The binder covered a patch of β-strands and adjoining loops on an organic solvent tolerance-like N-terminal domain-containing protein from unclassified Rhodobacterales. It was a 63-residue minibinder that met this surface with its second and third helices. All structures and effects on binding were computed, and none was measured.

Target sequence: MNLGTRKVRAYGDADRFVVADNGGIYTRLRVAVSGNSVYIATATVLFRNGDAVTYQIDALIEQGTVSGAVDLPGGGRAIVHVDMLYRRRRNGKGVAVVTLQGLTA

Starting binder sequence: MREEDKEATRKIFKGFNFNELVAALPAVNPFRNISKEGREFFKAVAGIAFDRLEELHAEKMRQ

The predicted pose of the binder on its target:
Amino acid sequence: MNLGTRKVRAYGDADRFVVADNGGIYTRLRVAVSGNSVYIATATVLFRNGDAVTYQIDALIEQGTVSGAVDLPGGGRAIVHVDMLYRRRRNGKGVAVVTLQGLTA
Amino acid sequence: MREEDKEATRKIFKGFNFNELVAALPAVNPFRNISKEGREFFKAVAGIAFDRLEELHAEKMRQ
Repeated sequence: MNLGTRKVRAYGDADRFVVADNGGIYTRLRVAVSGNSVYIATATVLFRNGDAVTYQIDALIEQGTVSGAVDLPGGGRAIVHVDMLYRRRRNGKGVAVVTLQGLTA
Repeated sequence: MREEDKEATRKIFKGFNFNELVAALPAVNPFRNISKEGREFFKAVAGIAFDRLEELHAEKMRQ
């Protein structure tokens, strides 16, 4: 499930992916990257019940690939938004395109 | 941001771990910078912090 797509620049970004369907239940998240590679430091997920979890991603995701999936707690959760701290790799040109993906059971 | 300020920031961040570097990134409005000076400050600080994060990441990947 596509949870949002953002353009990412070299100087770094803190982007919020607002999940349009707050009723959607996801067991895992992953990130698809195109255009340029992206370094992702953290992802912070706000759940509908008010809980939040910060994942230390600490990964360089090559353009044209997807990240490994992270498991959400509780076997499936509704998400309000995901805040990402990331940047396009410094030595590229243009923008990277990041797509946040939710996986269901 | 002046070059001497950037170099001082690099030295400070060299001593930071992952969590400290993430905390040093502005948790400001994630959707926009308000002023030209604010955008330039954020770009400079964020760039230095991400440079160090990627250095630490690369060190972890080496054998």

Each candidate was compared with the template, the best design up to that point. All replacements were in the binder.

The first candidate combined F to I at position 18, in helix 2, with F to M at position 42, in helix 3. F18 had rested against target A41, T42, Q56 and D58, while F42 only grazed target Y11. The pair was predicted to diminish binding sharply. No reliable pose emerged. Losing the broad F18 ring may have mattered, but the replacements were not tested separately.

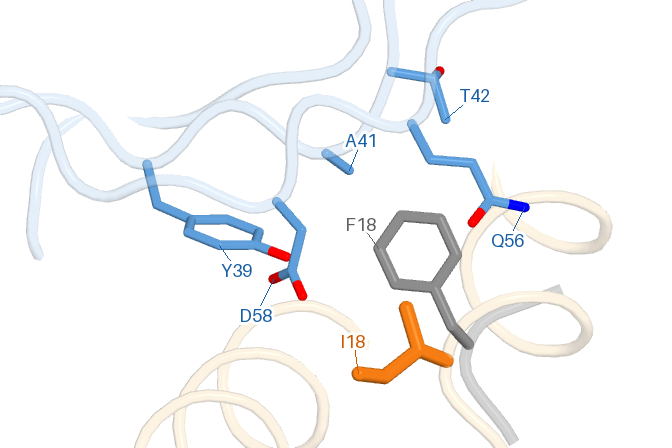
F to I at position 18, laid onto the template's pose near target A41, T42, Q56 and D58, with the old side chain gray, the new one orange and target residues blue. Throughout, dashed lines are the polar contacts of just the one model drawn; only those that persist from model to model count as bonds in the text.

Next came H to N at position 57, in helix 3, where histidine lay against target Y39 and hydrogen-bonded to the side chain and backbone of target D58. Predicted binding was essentially unchanged, and the template stayed. Asparagine made the same contacts, suggesting that an amide could do the ring's job.

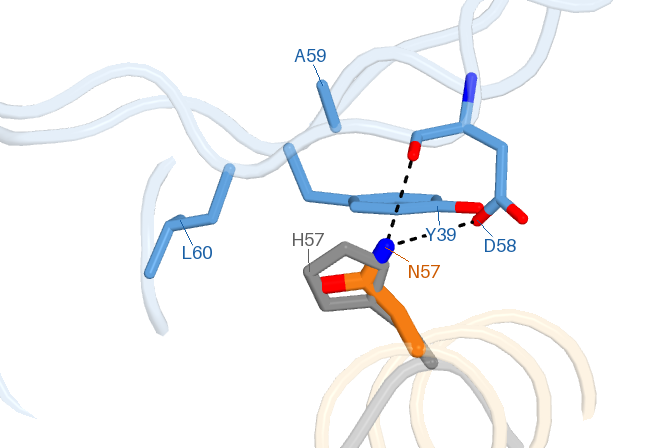
H to N at position 57, with target Y39 and D58.

Another candidate paired F to K at position 18 with P to V at position 30, altering the ring over target A41 and T42 and a proline touching target A14. This was predicted to diminish binding. K18 formed a salt bridge and a backbone hydrogen bond with target D58, V30 found no stable partner, and the binder shifted. The new charge pair apparently could not make up for the lost packing.

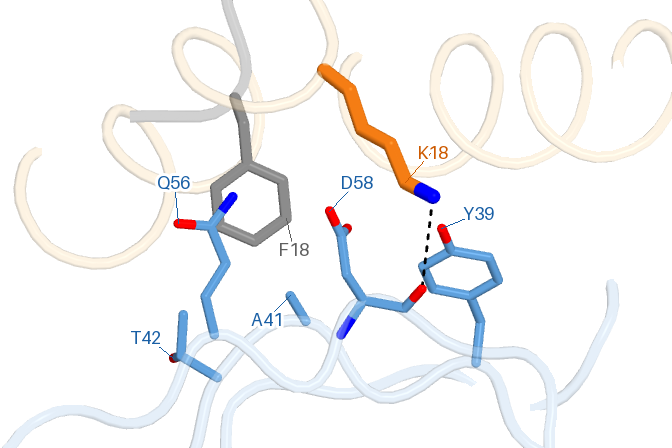
F to K at position 18, with target A41, T42, Q56 and D58.

In helix 3, L to M at position 53 accompanied E to R at position 54. Both original residues touched target Y39, and E54 formed a salt bridge with target R87. A steep drop in binding was predicted. The pose was too uncertain to interpret, though arginine facing R87 would plausibly be repelled.

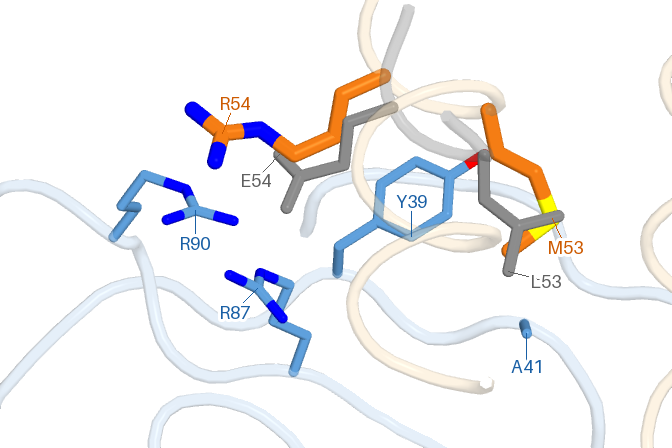
L to M at position 53 and E to R at position 54, with target Y39 and R87.

The next candidate carried P to Y at position 26 and G to S at position 47. The proline had no consistent target contact, and the glycine's backbone hydrogen-bonded to target R87. Together they were predicted to boost binding, and both entered the template. Y26 covered target L85, while S47 kept the R87 bond and added a backbone-to-backbone bond with target Y11. Binder N19 lost its bond to target Q56. Either added contact could have helped, as could removing proline and glycine from helices.

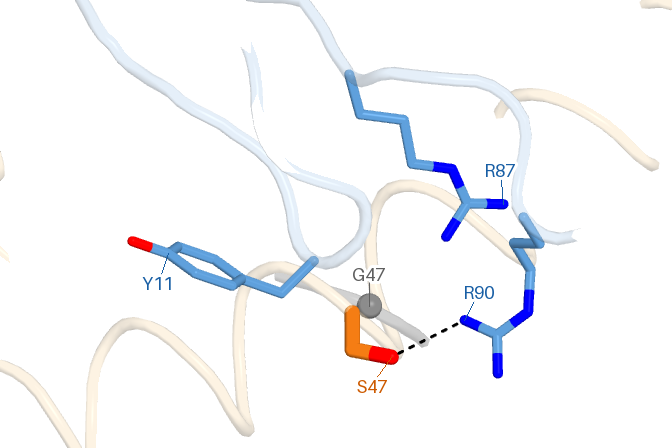
G to S at position 47, with target Y11, R87 and R90.

A to S at position 46 altered a helix 3 residue that only brushed target Y11. This replacement alone was predicted to boost binding and was carried forward. Serine hydrogen-bonded to the Y11 backbone, probably satisfying a polar group on the target's loop with little added bulk.

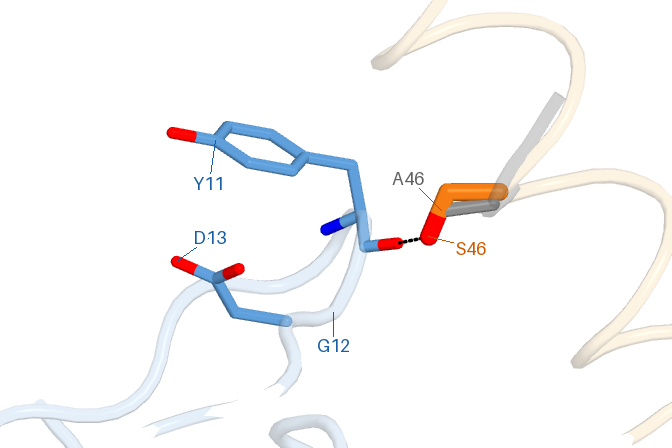
A to S at position 46, with target Y11, G12 and D13.

N to E at position 29 was then combined with E to D at position 54. N29 skimmed target D13 and A14, while E54 touched target Y39 and paired with R87. The prediction was a boost in binding, so this became the template. E29 settled against A14, and D54 kept the salt bridge while leaving Y39. A backbone bond to R87 passed from binder S47 to F50. The shorter acid may have seated helix 3 better, but its share of the gain was not isolated.

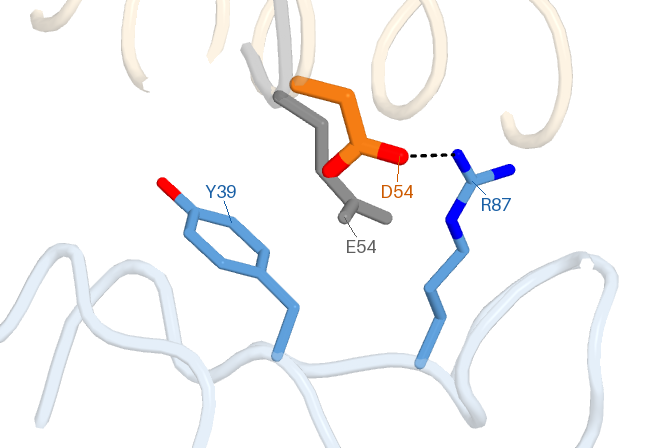
E to D at position 54, with target Y39 and R87.

R to N at position 32 came with S to L at position 46. R32 had formed a salt bridge with target D13 and a hydrogen bond to the A14 backbone, and S46 had bonded to the target Y11 backbone. Predicted binding diminished greatly. N32 held no lasting contact, L46 barely met the target, and binder F42 came off Y11. Losing polar anchors along this edge was the likely cause.

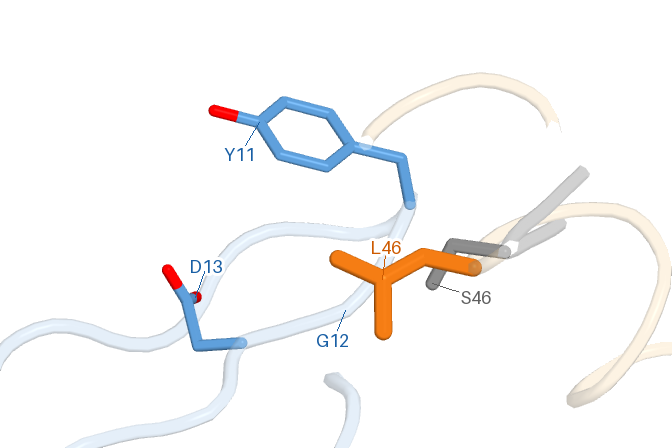
S to L at position 46, with target Y11, G12 and D13.

K to D at position 60, near the end of helix 3, replaced a lysine paired with target D58. It was predicted to diminish binding severely. The new aspartate sat close to D58, presumably turning attraction into repulsion.

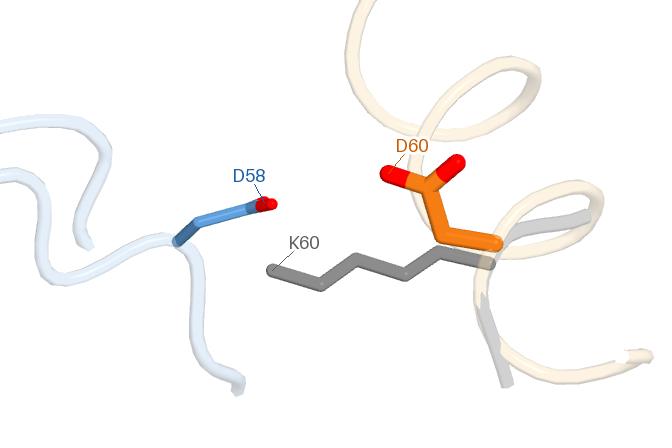
K to D at position 60, with target D58.

Y to R at position 26 and D to F at position 54 replaced the binder's partners for target L85 and R87, respectively. A large loss of binding was predicted. R26 hydrogen-bonded to target T44, and F54 lay against target Y39 and L60. These contacts seemingly were a poor trade for the cover over L85 and the salt bridge.

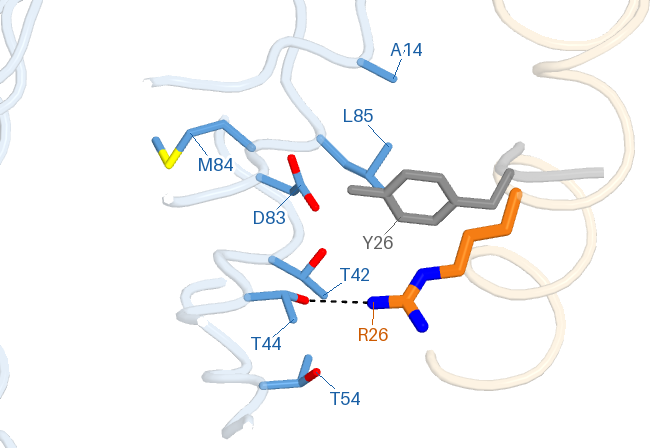
Y to R at position 26, with target T44 and L85.

D to W at position 54 changed only the acid paired with target R87. This was predicted to diminish binding heavily. Tryptophan reached target Y39, L60 and R89, but the salt bridge was gone, and binder R32 now lay near the like-charged target R9. The site appeared to value negative charge over extra contact area.

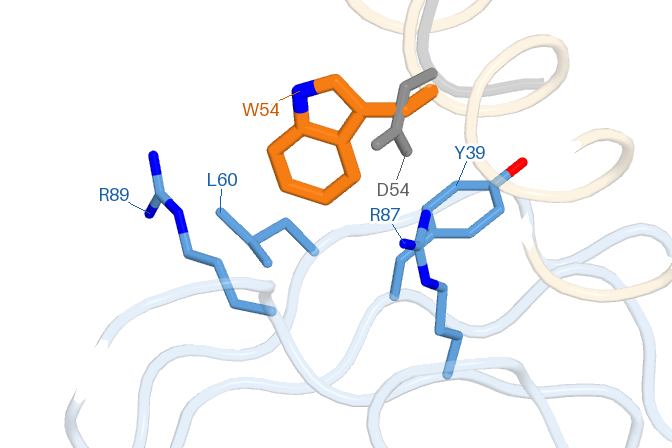
D to W at position 54, with target Y39, L60, R87 and R89.

In helix 2, L to Y at position 25 joined E to Y at position 29, at residues touching target L85 and A14, respectively. The combination was predicted to diminish binding. Both contacts survived, and Y25 also bonded to the A14 backbone. However, binder R32 lost its salt bridge to target D13, and binder H57 its bond to the target D58 side chain. The bulkier rings may have nudged these polar pairs apart.

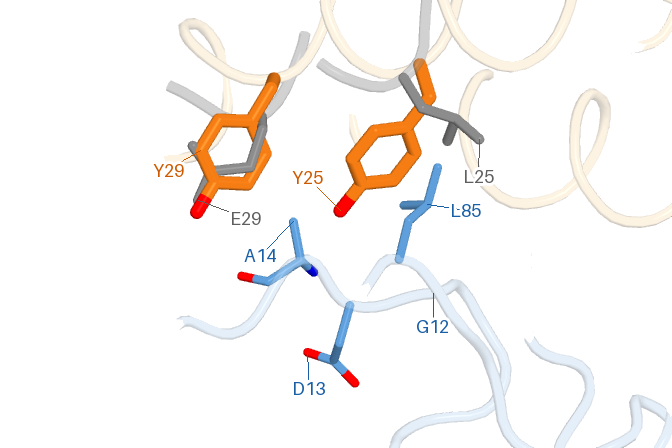
L to Y at position 25 and E to Y at position 29, with target A14 and L85.

F to Y at position 50 was tried with K to E at position 60. F50 nestled among target G12, Y39, L85, Y86 and R87, and K60 paired with target D58. Predicted binding fell drastically. No dependable pose was found. An acid at position 60 had already been costly alone, so the tyrosine's effect remained unclear.

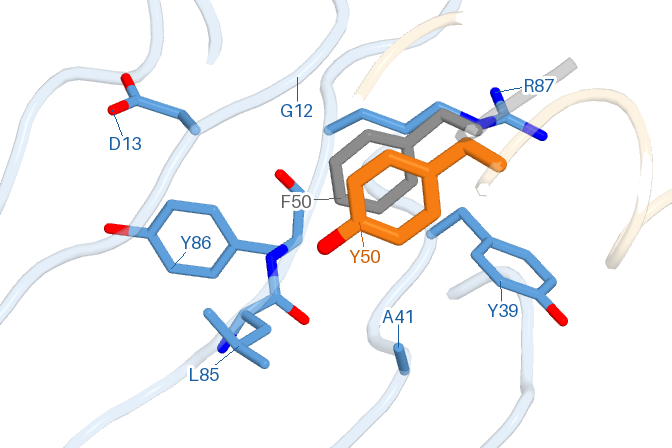
F to Y at position 50, with target G12, Y39, L85, Y86 and R87.

F to W at position 50 altered the same pocket residue, alongside H to K at position 57, where histidine bonded to target D58. These replacements were predicted to diminish binding. W50 added contact with target A41 and bonded to the Y11 backbone, while K57 held only the D58 backbone. Binder S46 lost its bond to Y11, D51 its bridge to R87, and L53 its contact with Y39. The larger ring may have displaced its neighbors, though lysine could have contributed.

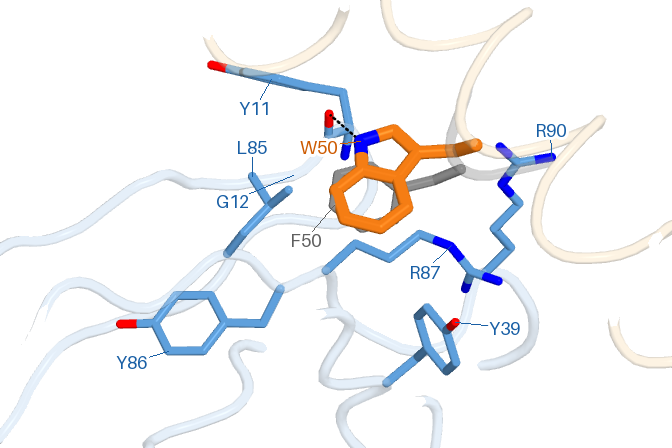
F to W at position 50, with target Y11, G12, Y39, L85 and R87.

K to Q at position 43 went with D to E at position 51. K43 leaned on target Y11, and D51 formed salt bridges with target R87 and R90. The predicted result was greatly diminished binding. Q43 still touched Y11, but E51 scarcely reached either arginine, and binder F50 lost its backbone bond to R87. Side-chain length therefore seemed to matter even with the charge preserved.

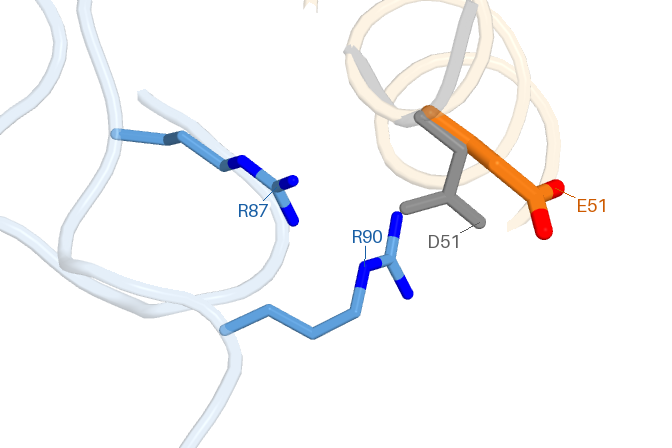
D to E at position 51, with target R87 and R90.

Y to F at position 26 was paired with A to D at position 58. Y26 covered target L85, and A58 had no persistent target contact. Binding was predicted to diminish substantially. F26 still covered L85, although binder V22 slipped off it, and the new aspartate engaged nothing consistently. These small contact changes did not explain so large a loss.

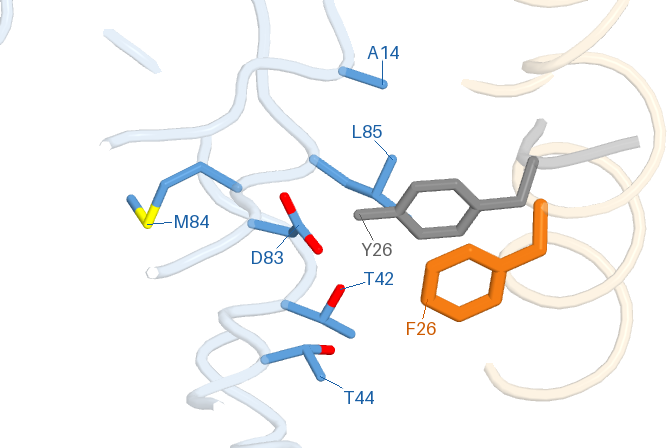
Y to F at position 26, with target T42, T44 and L85.

The best design was the seventh candidate, carrying Y26, E29, S46, S47 and D54. It had a confidently modelled interface and was predicted to bind far better than the starting binder.

Final binder sequence: MREEDKEATRKIFKGFNFNELVAALYAVEPFRNISKEGREFFKAVSSIAFDRLDELHAEKMRQ

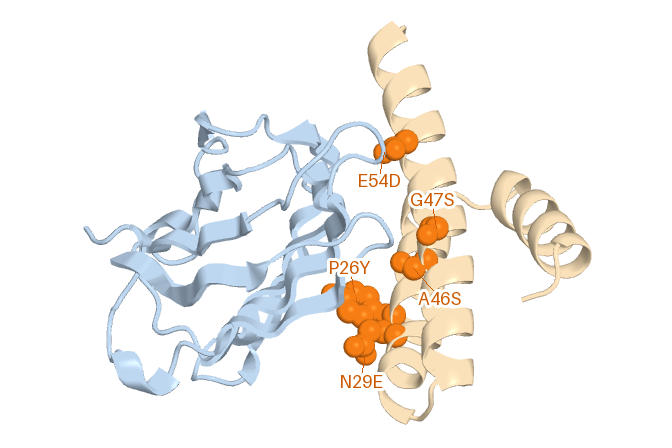
The final complex, with the target pale blue, the binder pale orange and side chains that differ from the start as orange spheres.

Overall, the predictions favored a nonpolar core ringed by matched polar groups. Binder F50 filled the pocket by target Y39 and L85, with L53 beside it. F18 covered target A41 and T42, and V22, L25 and Y26 covered L85. Around this core, the target favored short acids at binder positions 51 and 54 for R87 and R90, a small hydrogen-bonding side chain at 46 for the Y11 backbone, and positive charges at 32 and 60 for D13 and D58. Histidine or asparagine suited position 57.

The predictions argued most directly against an acid at position 60 and a bulky aromatic at 54. With less certainty, because the replacements came in pairs, they also disfavored losing the ring at 18, lengthening the acid at 51, changing Y26 or F50, and adding bulk at 25, 29 or 46.